Reshaping a minibinder against a tail fiber assembly protein

The surface this binder covers is made of neighboring helices, the loop between them and a stretch near the end of the chain. It belongs to a tail fiber assembly protein from an uncultured Desulfovibrio species, and the sequence here may be just one domain.

Target sequence: MTIVWQYDSAGRFLGPCDDHGGPLPHNCTRQAPPARPWHGVWPCWNGGAGGAWTLVEDHRARRAEEGFAPELFQEATAYWLPAEGDHWQSPPRYMEAPGPLPPGAVTERPERPAPTKAQLFASLRAERDRRMAATDYLLMPDYPLASDARAAVSAWRQALRDLPAREGAPWDGGGEATPWPTPSDESLNTTTE

Starting minibinder, 63 residues: NPPGEPDPGRSFRWLAANREKSQRQTPEERVVALRRRAAEGPLPEEEAALIRLLIRENEELAR

This is the structural model for those sequences.
């Protein structure tokens, strides 16, 4: 009948228990924790026999499979520790107990580092080379292109070869911001100047 | 292709994958294949321009 309130060695609320009409058990108090629900918080006991409950941050997942009642359900807070070496590809960390996030925690995934200029040039050259390889057959001696179309393809491929040397290279390294050359329509181009 | 967005470089991947088949096709067959490829989704302008050039060349050869 007599309910007392148990806490762990860090003061974190563990649950009700029966004192069996006896003395107060170890790590228990007769003071009830604050009323539920405890959204984003958990009761923690401070100060032995003369202590009090406080509501501290609680960033852990609280779900049925972990023994929580439905009114306490919450999603975990994902966090990263950049000072511990976490970066944009590091898996998120999750708290396993109530308490504030560690010092220096950030709750947004760290930003991907900008590529270096050397990395962007490597990407630009790789995509240029793929485009060259995919179109090599159009200029083989036995491929049937008219001379104007052959000249247009050759000029376009030369513009591809020259792309890394252009002012402003490497742009985004071969993506949409790269000023990829466009083949001229030689069948409709008439140079009359 | 990704919903509603161009897939950069997909024409070149297609051309590379179809190189041997294209060499055995008639000009008429190439026009059909190129038109079908262009219709399968949006292309960046530089890729679309190359596809249009190849279609016109094969149409001339088919005459």
């Amino acid at each position: 009948m007599t309910i007392v309130w148990q806490y762990d060695s860090a003061g974190r609320f563990l649950g009700p228990c029966d004192d069996h009409g006896g003395p107060l058990p170890h790590n228990c108090t007769r003071q009830a924790p604050p009323a539920r629900p405890w959204h984003g918080v958990w009761p923690c006991w401070n100060g032995g026999a003369g202590g009090a409950w406080t509501l501290v941050e609680d960033h852990r997942a609280r779900r049925a499979e972990e023994g929580f009642a439905p009114e306490l359900f919450q999603e975990a807070t994902a966090y990263w520790l950049p000072a511990e070496g976490d970066h944009w590809q590091s898996p998120p960390r999750y708290m396993e107990a109530p308490g504030p996030l560690p010092p220096g925690a950030v709750t947004e995934r760290p930003e991907r580092p900008a590529p270096t200029k050397a990395q962007l040039f490597a990407s630009l050259r790789a995509e240029r080379d793929r485009r060259m390889a995919a179109t090599d057959y159009l200029l083989m001696p036995d491929y049937p292109l008219a001379s104007d179309a052959r000249a247009a393809v050759s000029a376009w491929r030369q513009a591809l070869r020259d792309l890394p040397a252009r002012e402003g290279a490497p742009w985004d390294g071969g993506g949409e911001a790269t000023p990829w050359p466009t083949p001229s329509d030689e069948s409709l181009n008439t140079t009359t100047e | 292709n990704p919903p509603g967005e161009p897939d950069p470089g997909r024409s070149f991947r297609w051309l590379a994958a179809n190189r041997e088949k294209s060499q055995r096709q008639t000009p008429e067959e190439r026009v059909v294949a190129l038109r079908r490829r262009a219709a399968e989704g949006p292309l960046p302008e530089e890729e679309a321009a190359l596809i249009r050039l190849l279609i016109r060349e094969n149409e001339e050869l088919a005459r």

All structures and binding effects here are computed predictions, and none has been measured. Each round mutates the incumbent, the best design so far, and only improvements are carried forward.

Round 1 tries F12D. The binder's Phe12, in the opening loop, rests against target Arg131, Ala134, Thr135 and Trp156. Is there any binding penalty?

Prediction: Yes, a large one. The variant has no reliable bound pose, probably because a small, charged aspartate cannot replace an aromatic ring against tryptophan.

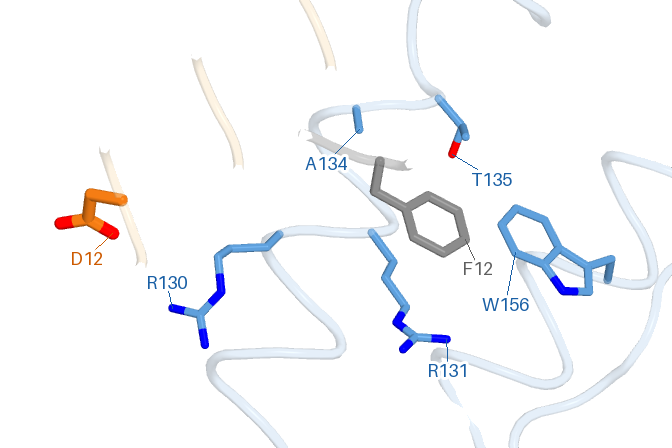
F12D overlaid on the earlier pose, with the old side chain gray, the new one orange and target residues, including Arg131 and Trp156, blue. Each close-up shows one of several predicted models, with close polar atoms joined by dashes; the text counts only contacts that most of the models share.

Round 2 tries L53I in helix 3, where the binder's leucine only grazes target Ala149, Ala152, Val153 and Pro183. Is the binder likely to get stickier?

Prediction: Yes, likely stickier, and L53I is kept. The pose shifts, setting Ile53 against target Asp185 and Leu188. Binder Arg52 gains a salt bridge and Arg56 a hydrogen bond, while Glu47 loses its salt bridge. Isoleucine branches closer to the backbone, which may fit this spot better.

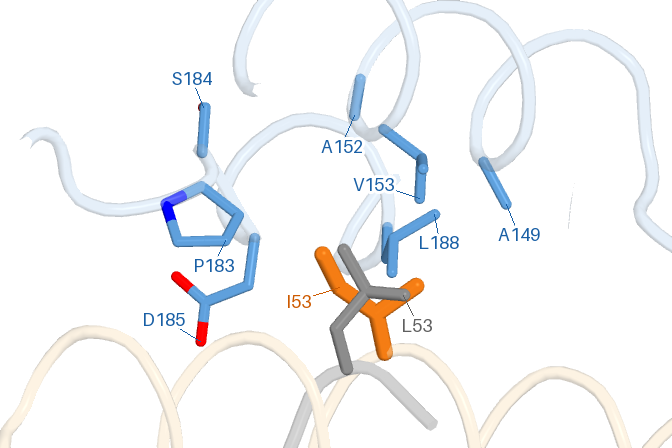
L53I beside target Ala149, Pro183, Asp185 and Leu188.

Round 3 tries R19A in helix 1, shortening an arginine that lies against target Tyr137. Does this variant bind more tightly or more loosely?

Prediction: Far more loosely, with no dependable pose. This incumbent seems to rely on arginine's contact with the ring.

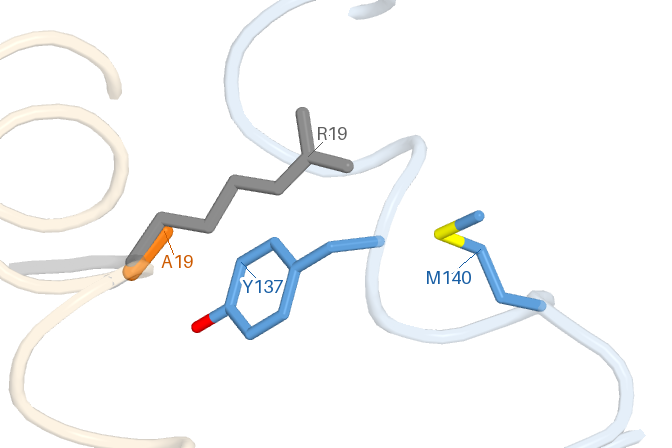
R19A overlaid on the earlier pose, near target Tyr137 and Met140.

Round 4 tries E5H in the opening loop, replacing a glutamate that forms a salt bridge with target Arg112. What does that do to affinity?

Prediction: It stays about level, so Glu5 remains. The histidine finds no steady partner, suggesting that the bridge contributes little.

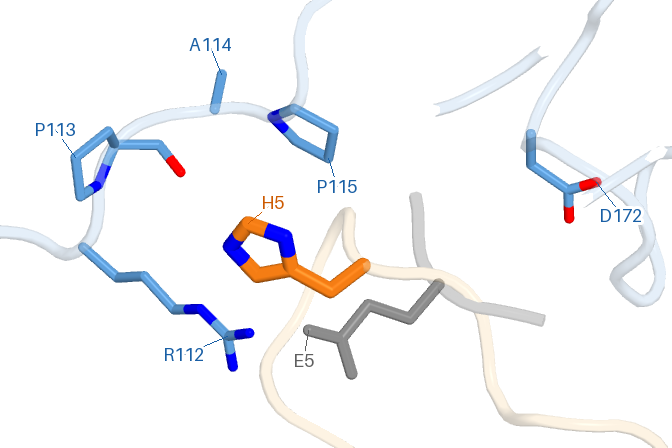
E5H near target Arg112 and Asp172.

Round 5 tries R56Q in helix 3. The binder's arginine touches target Leu188 and Asn189 and hydrogen-bonds to the Leu188 backbone. Does binding pay a price?

Prediction: Yes, a heavy one. The pose shifts and glutamine makes no lasting contact, perhaps for lack of reach or positive charge.

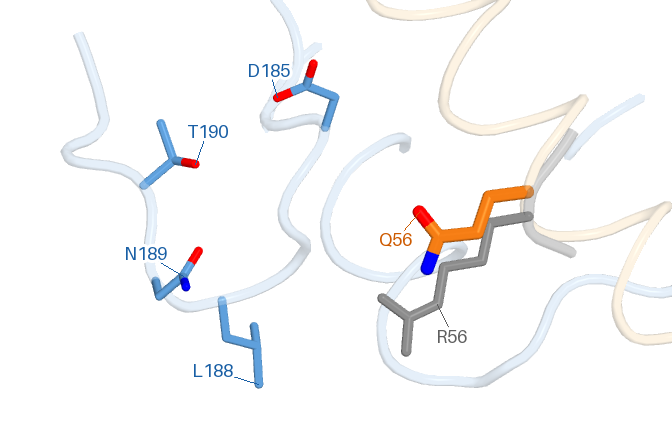
R56Q with target Asp185, Leu188 and Asn189.

Round 6 tries F12Q, replacing the loop phenylalanine that now meets target Arg131, Thr135 and Trp156. Should we expect a stickier binder?

Prediction: No, a much less sticky one, without a convincing pose. Glutamine is neutral, so the problem it shares with aspartate is probably the loss of a large nonpolar ring.

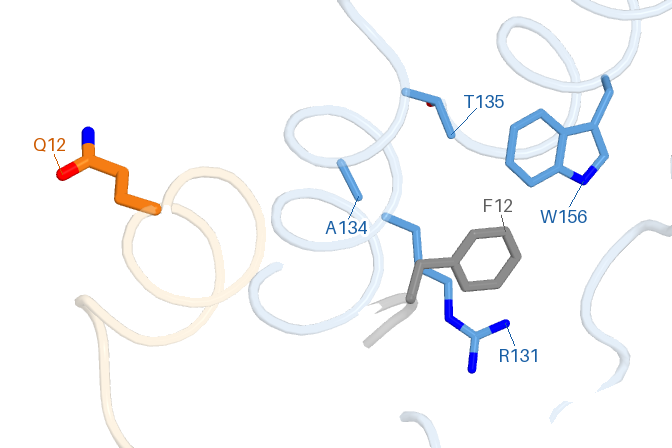
F12Q overlaid on the earlier pose, by target Arg131, Thr135 and Trp156.

Round 7 pairs P8D with R19M. The binder's loop residue Pro8 brushes target Glu127, and its Arg19 leans on target Tyr137. Is binding tighter or looser?

Prediction: Much looser, and no trustworthy pose emerges. Methionine may be a poor substitute for arginine, or aspartate may repel target Glu127, but the effects cannot be separated.

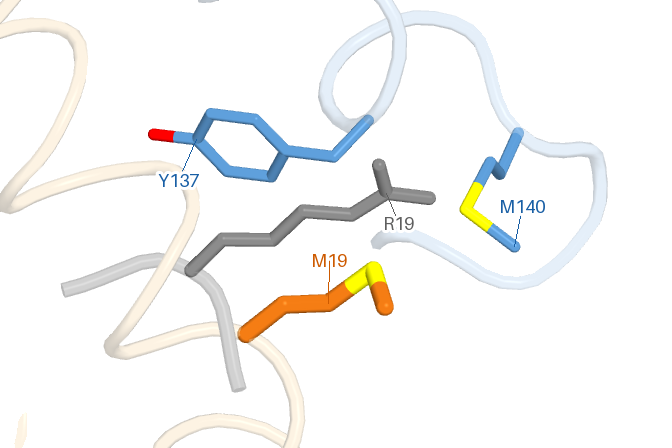
R19M near target Tyr137 and Met140.

Round 8 combines Q23M and E46P. The binder's Gln23, in helix 1, skims target Tyr137. Its Glu46, in helix 3, forms a salt bridge with target Arg131 and touches Trp180. What happens to affinity?

Prediction: It rises, and both mutations are kept. Met23 settles on target Tyr143, and Pro46 on target Pro181 and Thr182. Methionine suits aromatic neighbors and proline often suits the start of a helix, so either could be responsible.

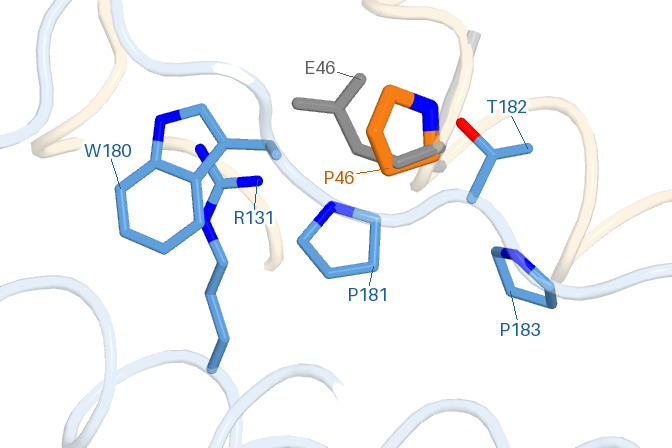
E46P among target Arg131, Trp180, Pro181 and Thr182.

Round 9 tries E57S in helix 3. The glutamate contacts target Leu145 and Ala149 and hydrogen-bonds to the backbone of target Ala146. Is there any cost to binding?

Prediction: None; it is a bonus, and E57S joins the incumbent. Serine keeps the hydrogen bond. Some contacts elsewhere fade, while binder Leu15, Arg30 and Leu50 gain contacts with target Tyr137, Pro144 and Trp156, respectively. A smaller, uncharged residue may let the helix seat more comfortably.

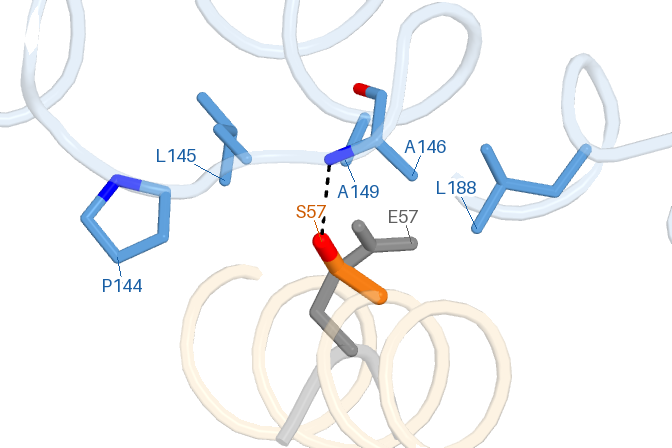
E57S beside target Leu145, Ala146 and Ala149.

Round 10 tries R56K, replacing the helix 3 arginine that touches target Leu188 and bonds to its backbone. Does the grip tighten or loosen?

Prediction: Neither, so Arg56 stays. Lysine still touches target Leu188 and hydrogen-bonds to Asn189. Given the glutamine result, a long, positive side chain seems to be what counts.

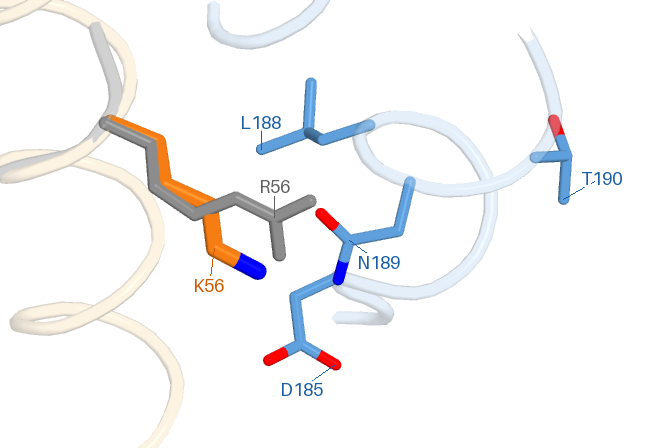
R56K with target Asp185, Leu188 and Asn189.

Round 11 makes L50K and R52G in helix 3. The leucine nestles among target Leu138, Trp156 and Pro183, while the arginine scarcely reaches target Asp185. How does affinity respond?

Prediction: It drops sharply, leaving no reliable pose. A charge in that greasy patch is a plausible cause, though glycine could also weaken the helix.

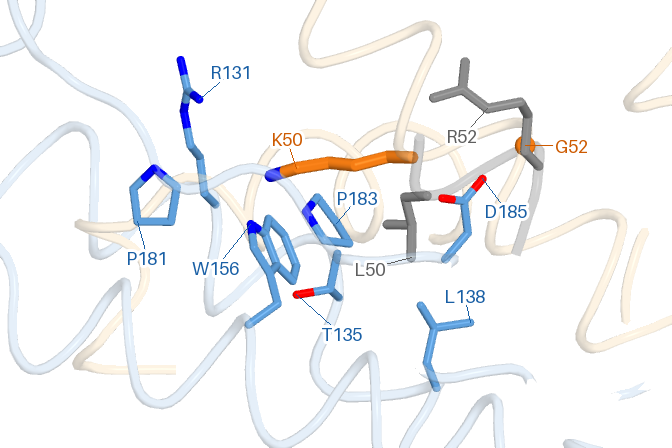
L50K and R52G overlaid on the earlier pose, near target Leu138, Trp156, Pro183 and Asp185.

Round 12 applies R19A to the current incumbent, whose Arg19 still rests on target Tyr137. Is it likely to make the binder stickier?

Prediction: No, likely unchanged, and it is not kept. Alanine touches target Tyr137, although binder Leu15 loses its backbone hydrogen bond to that residue. The mutations adopted since round 3 may have made the arginine dispensable.

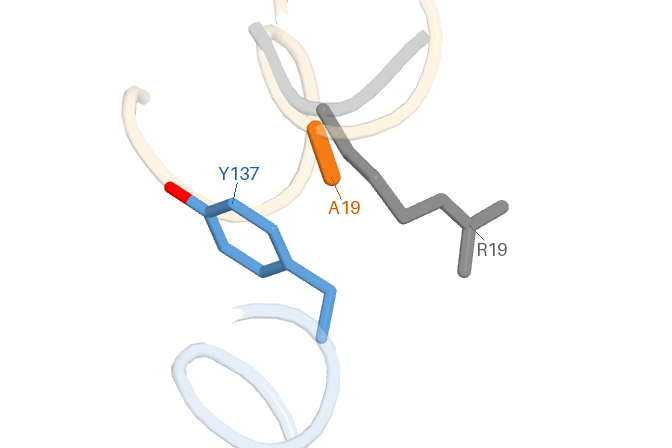
R19A beside target Tyr137.

Round 13 combines P6I with R19A. The binder's loop residue Pro6 has no steady target contact, and its Arg19 meets target Tyr137. Is there a binding penalty?

Prediction: None, and no bonus either, so the incumbent stands. Ala19 again touches target Tyr137, while Ile6 only grazes target Gly175, probably too lightly to matter.

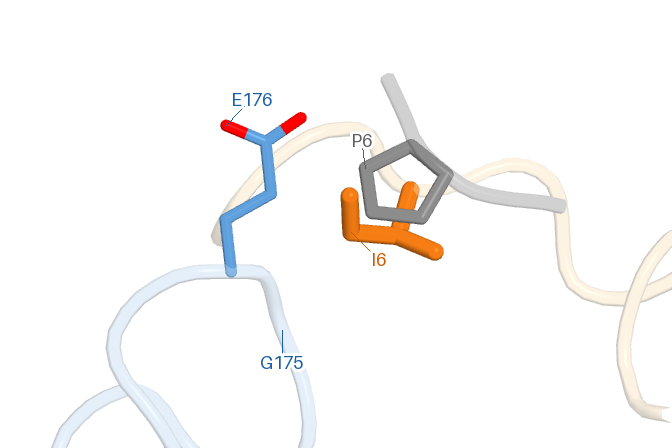
P6I near target Gly175 and Glu176.

Round 14 tries S11L, replacing a loop serine that hydrogen-bonds to target Glu127 and Arg131. Is a stickier binder likely?

Prediction: No, it is likely about as sticky, and Ser11 stays. Leucine makes no steady contact. New packing by binder Phe12 and Pro46 may offset the lost bonds, or those bonds may be worth little.

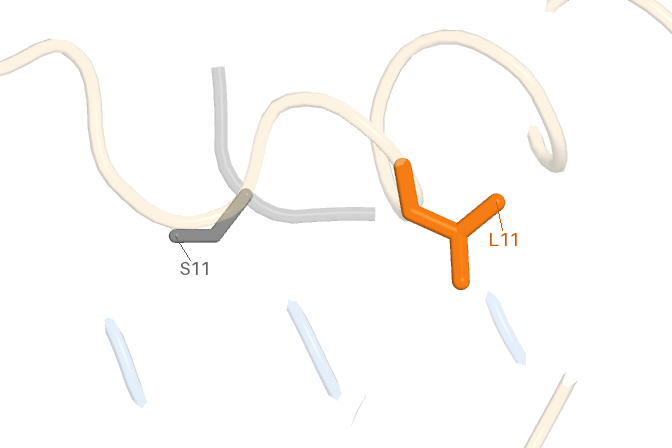
S11L with the old binder laid onto the new pose and no target residue close enough to draw.

Round 15 pairs R30K with I53E. The binder's Arg30, in helix 2, touches target Pro144, and its Ile53 sits among target Ala149, Pro183, Asp185 and Leu188. Does the variant hold more tightly or more loosely?

Prediction: Far more loosely, with no credible pose. Glutamate is the likelier culprit, bringing negative charge to nonpolar neighbors and an aspartate, but neither mutation is tested alone.

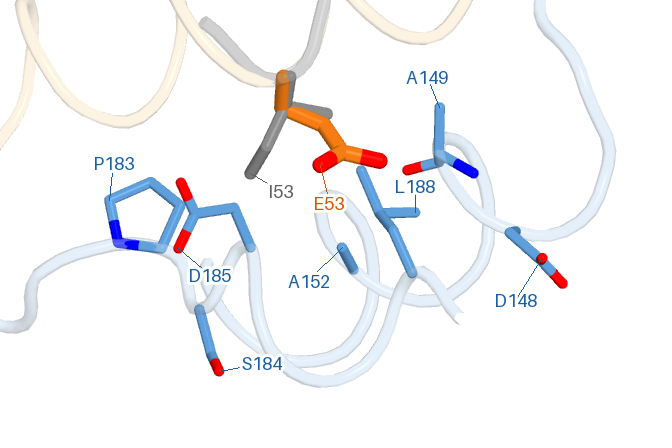
I53E overlaid on the earlier pose, among target Ala149, Pro183, Asp185 and Leu188.

Round 16 makes A49I and L50G in helix 3. The alanine brushes target Thr182 and Pro183, and the leucine contacts target Leu138, Trp156 and Pro183. What does the pair do to affinity?

Prediction: It reduces it greatly. The pose shifts, and Ile49 reaches target Thr182 and Asp185, but Gly50 holds nothing. Added bulk next door apparently cannot replace the leucine.

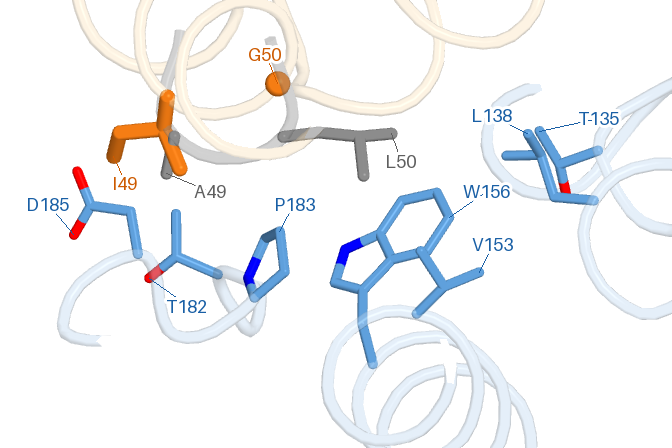
A49I and L50G with target Leu138, Trp156, Thr182 and Pro183.

Round 17 combines R19A and M23R in helix 1, where the old residues lie against target Tyr137 and Tyr143, respectively. Is there any cost to binding?

Prediction: None, but no gain, so neither is kept. Both tyrosine contacts persist, and Arg23 adds a salt bridge to target Asp142. The cost of drawing charges out of water may cancel its benefit.

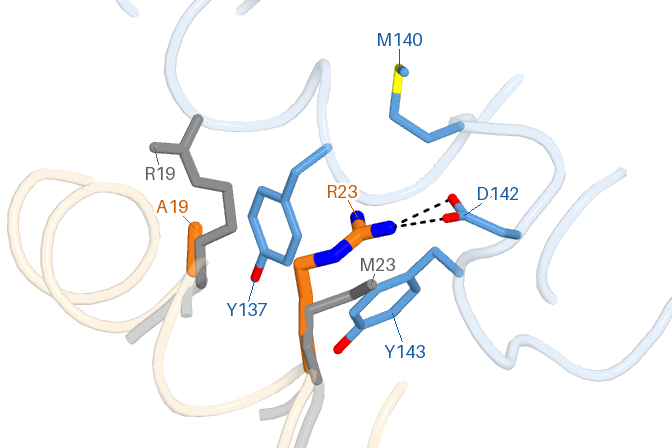
M23R and R19A beside target Tyr137, Asp142 and Tyr143.

Round 18 tries S57G, removing the helix 3 hydroxyl at the position that hydrogen-bonds to target Ala146. Is the binder likely to be stickier?

Prediction: No, likely unchanged, and Ser57 stays. Glycine only skims the target, while binder Ile53 and Leu54 gain contacts with target Ala152 and Leu145. Serine's advantage over glutamate may therefore lie in its small size or lack of charge.

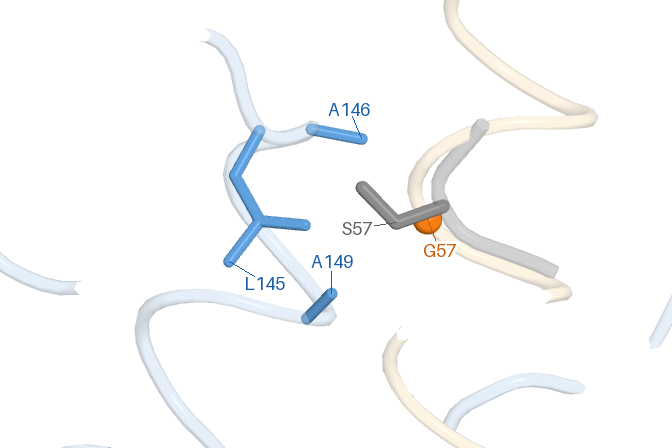
S57G near target Leu145, Ala146 and Ala149.

The best design overall is the incumbent from round 9. It carries Q23M, E46P, L53I and E57S, and is predicted to bind far better than the start.

Final sequence: NPPGEPDPGRSFRWLAANREKSMRQTPEERVVALRRRAAEGPLPEPEAALIRILIRSNEELAR

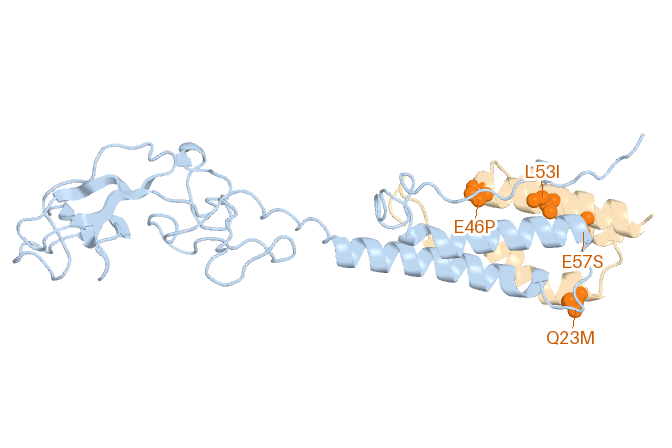
The final complex, with the target pale blue, the binder pale orange and side chains that differ from the start as orange spheres.

The predictions favor a binder built around three nonpolar anchors: an aromatic ring at position 12 against target Arg131 and Trp156, leucine at 50 among target Leu138, Trp156 and Pro183, and isoleucine at 53 beside target Leu188. The case for position 50 rests on paired mutations. Around these anchors, the predictions favor a long, positive side chain at 56, a small, neutral residue at 57, and the binder's Met23 and Pro46 taken together.

The changes to avoid are polar or charged replacements at the anchors, glycine at 50 and glutamine at 56. Polar contacts from binder positions 5, 11 and 23 make little predicted difference. Position 19 calls for care, because alanine is tolerated there only after the rest of the interface has improved.